The target was L-rhamnose mutarotase from Actinomycetes, an enzyme that interconverts the two anomers of its sugar. The site was a mostly helical patch of nonpolar side chains bordered by charged ones, and a 74-residue minibinder met it with two helices. All structures and outcomes were computed, so each change in binding is a prediction rather than a measurement.

Target sequence: MTGIVRTARRTRVRPGMAEIYARVHARLPEAVFESLRDAGILSWRIWSIGDELFHVIESTPETEAALERLREIGPVDPEWAALISTLVFEGPGDNELLTPVWGMDTETQWGGEG

Starting binder: NSSSSSEETIEFYYEIFMELLDHFEEGGDLSEDELERYERAFERFLRRLEASGIEDRAERFKEELERFRRRRRN

Predicted structure:
Amino acid sequence: MTGIVRTARRTRVRPGMAEIYARVHARLPEAVFESLRDAGILSWRIWSIGDELFHVIESTPETEAALERLREIGPVDPEWAALISTLVFEGPGDNELLTPVWGMDTETQWGGEG
Amino acid sequence: NSSSSSEETIEFYYEIFMELLDHFEEGGDLSEDELERYERAFERFLRRLEASGIEDRAERFKEELERFRRRRRN
Repeated sequence: MTGIVRTARRTRVRPGMAEIYARVHARLPEAVFESLRDAGILSWRIWSIGDELFHVIESTPETEAALERLREIGPVDPEWAALISTLVFEGPGDNELLTPVWGMDTETQWGGEG
Repeated sequence: NSSSSSEETIEFYYEIFMELLDHFEEGGDLSEDELERYERAFERFLRRLEASGIEDRAERFKEELERFRRRRRN
């Protein structure tokens, strides 16, 4: 599909924090949601198993630059950002871009990103 | 309104941070970097509680945070 960037990422929470993470993230502040939407996030889903989180994100090609600019300004909601930071694992390889293998929709299939 | 209420959000965060303090007191090794990050987040939230005027929550949280700090020093 033209103009949509799809990525998948694996991140981690600190051991034992997956349930708390789910509760906290279910309460994402409206301003944070709005900032992501305005940056060009079209959809974002998160799944968990154990202490691993798997993200599938669809966005515009401009979204990466927009998010980088937002990071330079600072968190939109410092309280939520501080809370979330106690739950996530931060270290080398903690935000791993996943290699696409295969996809399909109602019209076609493809290898890789498509 | 109710999902975006400042008081409702503070009560939710209080519950979560209290769970975290209990979790770390029960065990689990934390790296020095993790301890610093956690302590900064806890201190930020304590200041938020104090500014909000919810004295019983602020007093209780301060007691638990000081207990966490004592364990860290040992």

Each mutant was compared with the parent sequence, meaning the best design up to that point. The first, Y38Q, replaced a second-helix tyrosine that lay against target Arg14 and Thr86, hydrogen bonding to the arginine and to the threonine's backbone. It was predicted to be harmful. No reliable bound arrangement emerged, so it can only be inferred that the aromatic ring was missed.

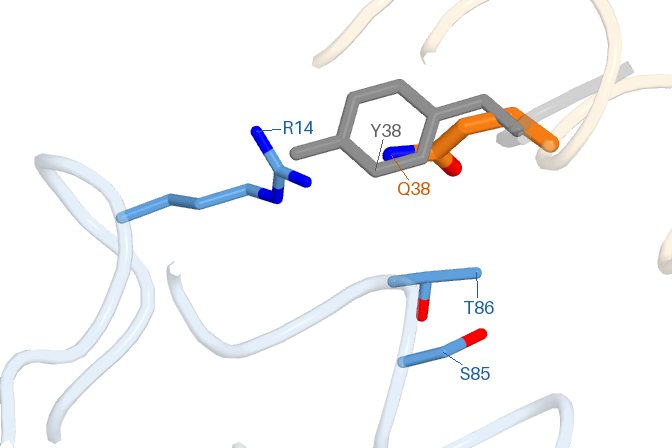
Y38Q, with the old side chain gray, the new one orange, and target Arg14, Ser85 and Thr86 blue. Here and below, any dashes link polar atoms that lie close in one sampled model; the text goes by what most predictions agree on, which may be fewer bonds.

L20Y changed a first-helix leucine that rested on target Met17 and Leu87. The prediction was that it would be harmful. This mutant could not be placed with confidence either, perhaps because tyrosine was too bulky for the space.

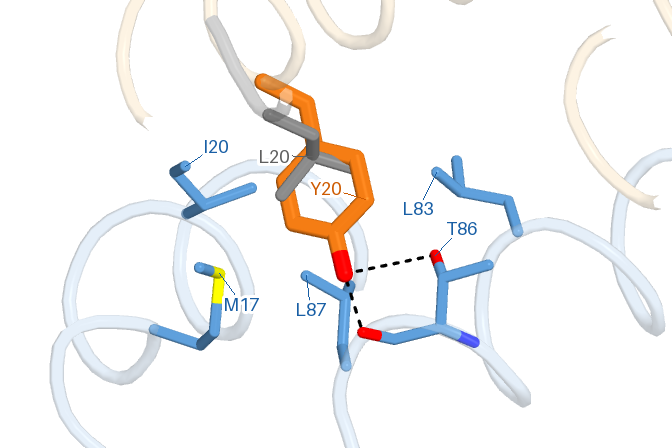
L20Y beside target Met17, Ile20, Leu83, Thr86 and Leu87.

T9R replaced a first-helix threonine that only grazed target Arg27. It was predicted to be very helpful, and the mutant became the parent sequence. Arg9 formed salt bridges with target Asp77 and Glu79, its length and positive charge apparently engaging an acidic patch that threonine had left unused.

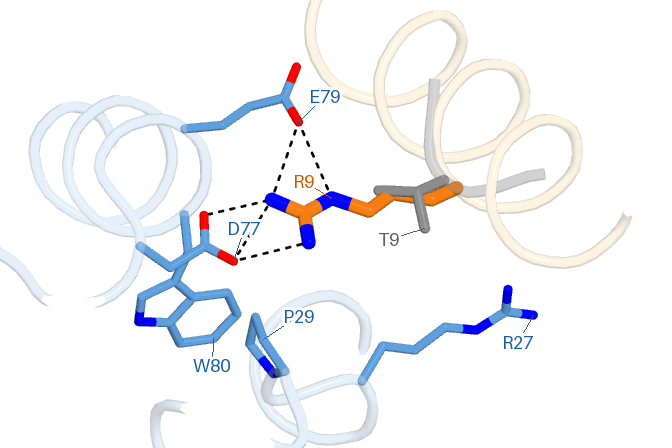
T9R with target Arg27, Asp77, Glu79 and Trp80.

A41I enlarged a second-helix alanine that touched target Ala82. This substitution was predicted to be helpful and was kept. Ile41 reached both Ala82 and Thr86, probably burying more nonpolar surface. Elsewhere, binder Tyr13 gained contact with target Trp80, and binder Arg37 hydrogen bonded to target Ser85.

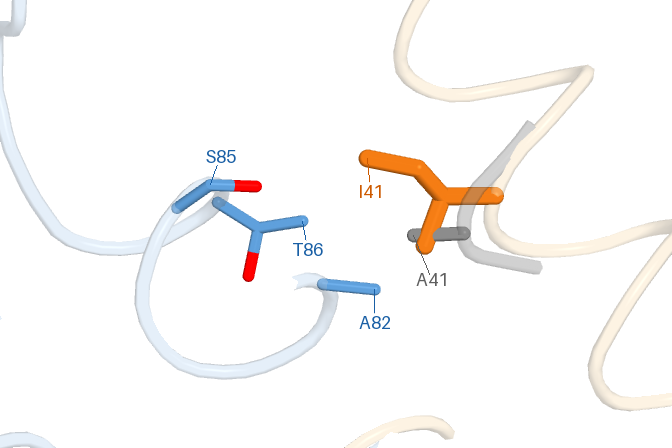
A41I near target Ala82, Ser85 and Thr86.

Y13F and F17Y together moved a hydroxyl along the first helix, where Tyr13 had contacted target Glu79, Trp80 and Leu83, and Phe17 had touched Leu83. The pair was predicted to be helpful and entered the parent sequence. Phe13 kept the same neighbors, while Tyr17 added a hydrogen bond to the Leu83 backbone. Binder Leu20 also gained target Thr86, and binder Phe12 lost target Arg27. The new bond may have contributed, but neither substitution was tested alone.

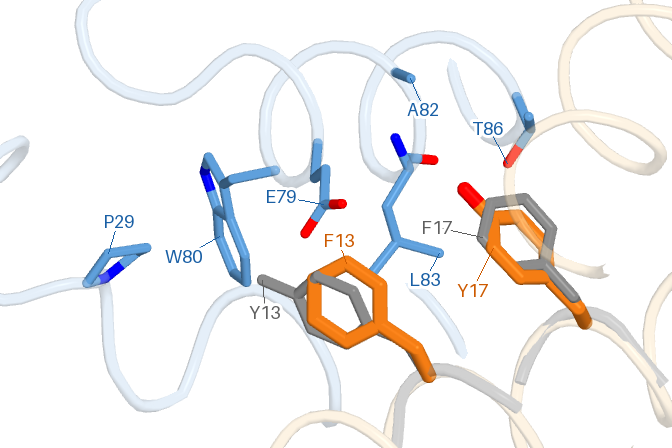
Y13F and F17Y among target Glu79, Trp80, Leu83 and Thr86.

H23I replaced a first-helix histidine that leaned on target Met17 and hydrogen bonded to the backbone of target Pro15. It was predicted to be harmless but offered no gain, so it was not kept. Ile23 retained only the Met17 contact, suggesting that the hydrogen bond was dispensable.

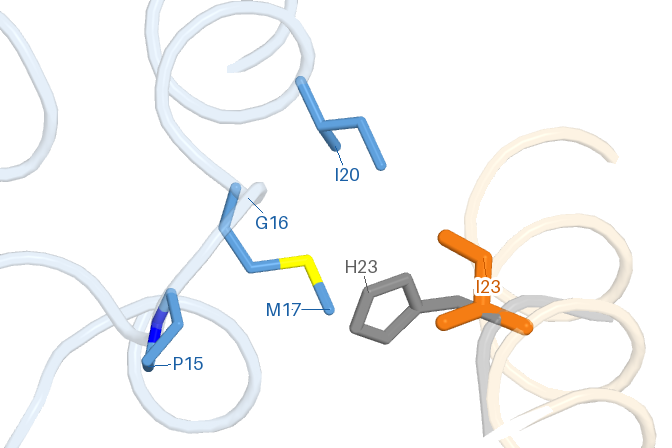
H23I beside target Pro15, Gly16, Met17 and Ile20.

R48E reversed the charge of a second-helix arginine that formed a salt bridge with target Glu79. The predicted effect was neutral, and the parent sequence stood. Glu48 sat near the like-charged Glu79, and binder Arg9 lost its own bridge to that residue while keeping target Asp77. Binder Phe12 regained target Arg27, but the contacts do not readily explain this tolerance.

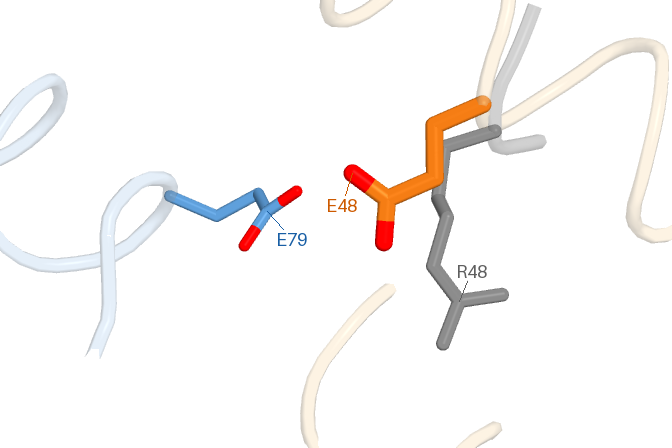
R48E with target Glu79.

H23F put a larger ring in place of the histidine that met target Pro15 and Met17. It was predicted to make little difference and was set aside. Like isoleucine, phenylalanine touched Met17 without the hydrogen bond, which seemed to be enough.

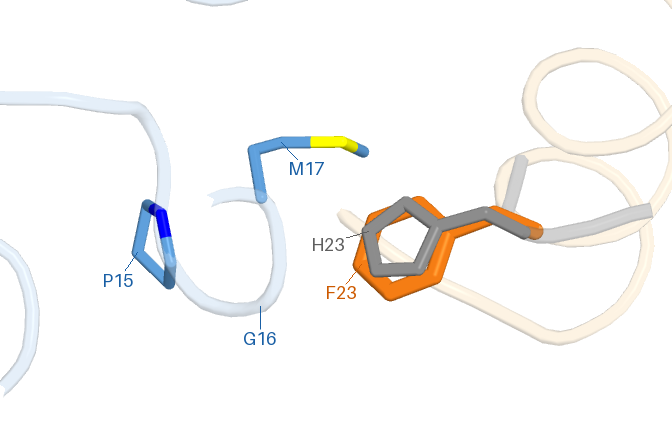
H23F near target Pro15, Gly16 and Met17.

The next mutant combined H23L, at that same histidine, with R37N, at the second-helix arginine bonded to target Ser85. The combination was predicted to be harmless, with no advantage to carry forward. Leu23 stayed on target Met17, joined by binder Phe24, while Asn37 found no lasting partner. Neither lost hydrogen bond appeared essential.

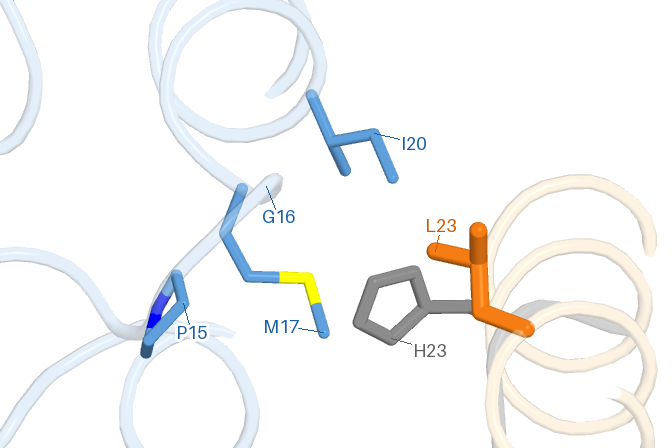
H23L with target Pro15, Gly16, Met17 and Ile20.

Y17L removed the tyrosine that lay against target Leu83 and bonded to its backbone. It was predicted to be harmful. Leu17 still touched Leu83 but could not make the bond, and binder Leu20 lost target Thr86. These losses presumably outweighed contacts gained between binder Phe12 and target Arg27, and between the binder's Asp29 backbone and target Arg14.

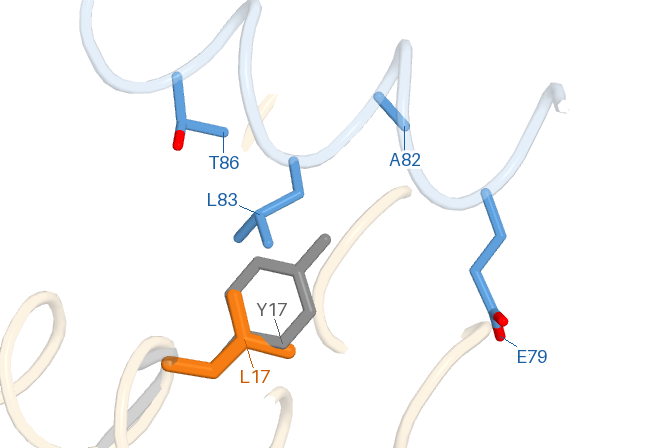
Y17L beside target Glu79, Ala82, Leu83 and Thr86.

Y17S shrank the same tyrosine, while L20I reshaped the leucine touching target Met17, Thr86 and Leu87. Together they were predicted to be neutral, leaving the parent sequence unchanged. Ser17 scarcely reached target Leu83, but binder Ile20 settled against Leu83 and Leu87. Binder Phe12, His23 and Phe24 gained contacts, while binder Tyr38 lost its bond to Thr86. The new packing may have offset the loss of Tyr17, since a neutral pair can conceal opposing effects.

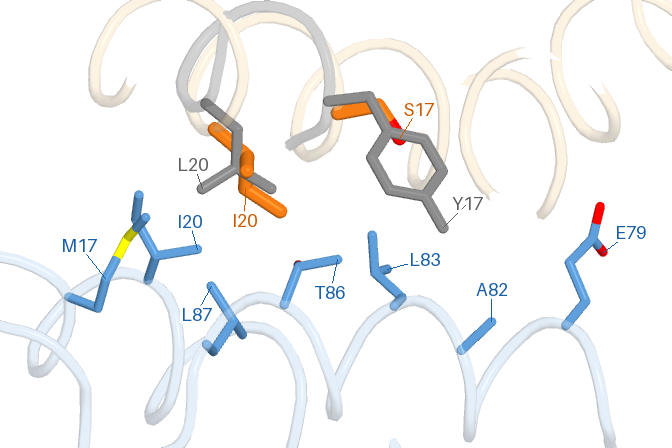
Y17S and L20I among target Met17, Leu83, Thr86 and Leu87.

D29N removed the charge from a binder loop residue that only brushed target Arg14. It was predicted to be harmless, though no better, and was dropped. Asn29 made no persistent contact, consistent with a side chain that mattered little at the interface.

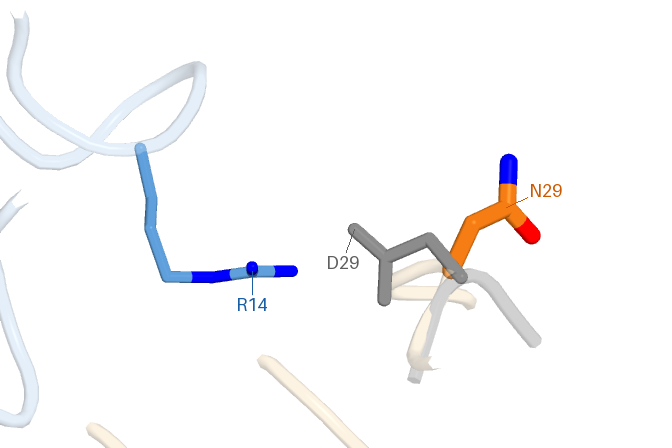
D29N near target Arg14.

R9I replaced the arginine bridging target Asp77 and Glu79. This was predicted to be harmful. Ile9 merely skimmed target Arg27, and although binder Phe12 regained that residue, the salt bridges were gone. This supported the inference that charge pairing underlay the benefit of T9R.

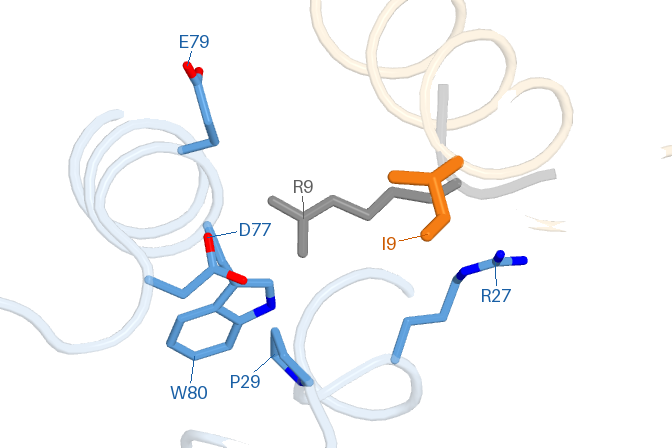
R9I with target Arg27, Asp77, Glu79 and Trp80.

L20I was then paired with Y38F. In the parent sequence, Leu20 touched target Met17, Thr86 and Leu87, while Tyr38 lay on Thr86 and bonded to its backbone. The mutant was predicted to be helpful, and both substitutions were kept. Binder Ile20 held the leucine's partners, and Phe38 contacted target Arg14 and Thr86 without the bond. Binder His23 and Phe24 gained target Gly16 and Met17 respectively, while binder Arg37 lost target Ser85. A better fit may have outweighed the lost hydrogen bonds, although the credit cannot be divided between the substitutions.

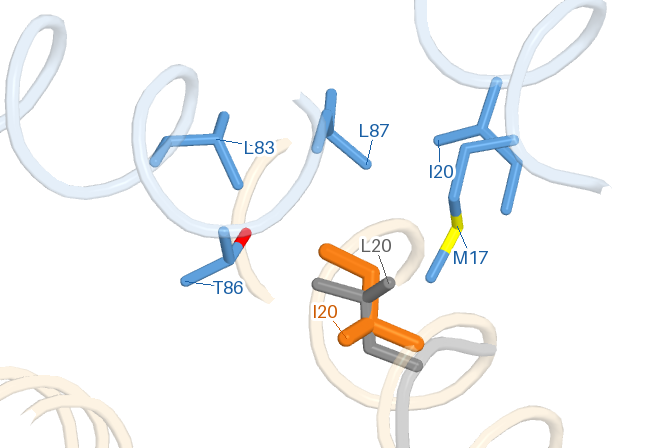
L20I beside target Met17, Ile20, Leu83, Thr86 and Leu87.

E19D shortened a first-helix glutamate paired with target Arg23, and I20W enlarged the isoleucine resting on target Met17, Thr86 and Leu87. The two were predicted to be harmful together. Asp19 kept the salt bridge and touched target Ile20. Trp20 bonded to the Thr86 backbone but lost Leu87, and binder His23 lost all its target contacts. Crowding at position 20 would fit the L20Y result, though E19D may have shared the blame.

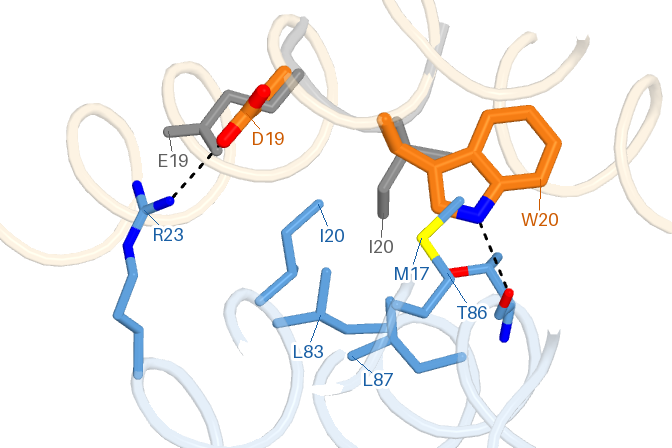
E19D and I20W among target Met17, Ile20, Arg23, Thr86 and Leu87.

I16W changed a first-helix isoleucine nestled against target Ile20, Val24 and Leu83, and H23L replaced the histidine touching target Pro15, Gly16 and Met17. This mutant was predicted to be very harmful. Trp16 added target Arg23, and Leu23 lay on target Met17 and Ile20, but binder Phe12 lost target Val24 and binder Ile20 lost Met17. Because H23L had been tolerated in another pairing, tryptophan was the likelier cause, perhaps by wedging its neighbors away.

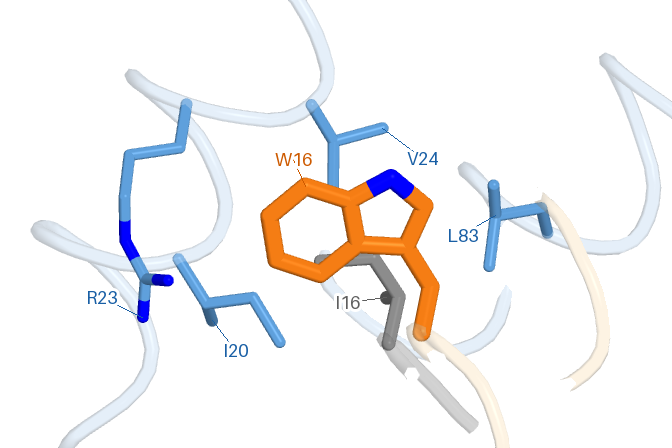
I16W with target Ile20, Arg23, Val24 and Leu83.

The best design overall carried T9R, Y13F, F17Y, L20I, Y38F and A41I. It was predicted to bind far better than the starting binder, with a confidently modelled interface.

Final binder: NSSSSSEERIEFFYEIYMEILDHFEEGGDLSEDELERFERIFERFLRRLEASGIEDRAERFKEELERFRRRRRN

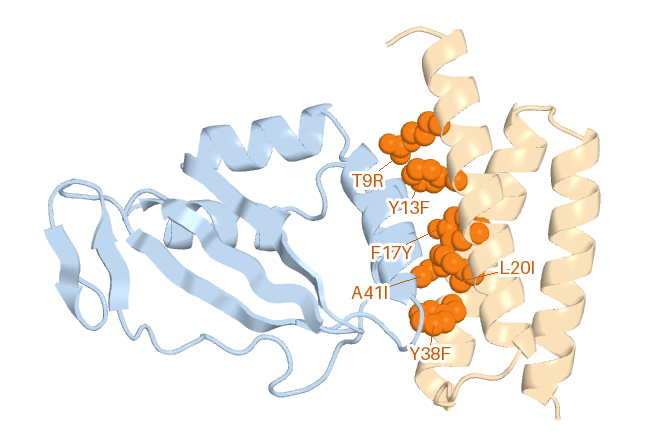
The whole final complex, with the target pale blue, the binder pale orange, and side chains that differ from the start as orange spheres.

Against this target, the predictions favored a closely fitted nonpolar core with complementary charges around it. The clearest gain came from arginine at binder position 9, facing target Asp77 and Glu79. Isoleucine suited binder positions 16, 20 and 41, covering the target surface that includes Met17, Val24, Ala82, Leu83, Thr86 and Leu87. Aromatic rings served at binder positions 13 and 38 without needing a hydroxyl, whereas position 17 appeared to prefer a tyrosine able to reach the Leu83 backbone. Binder Phe12 and Phe24 added packing, and binder Glu19 and Glu34 paired with target Arg23 and Arg14, though none was tested alone. Binder positions 23, 29, 37 and 48 tolerated the substitutions tried. The predictions argued against isoleucine at binder position 9, leucine at 17, glutamine at 38, and bulky aromatic side chains at 20 and probably at 16.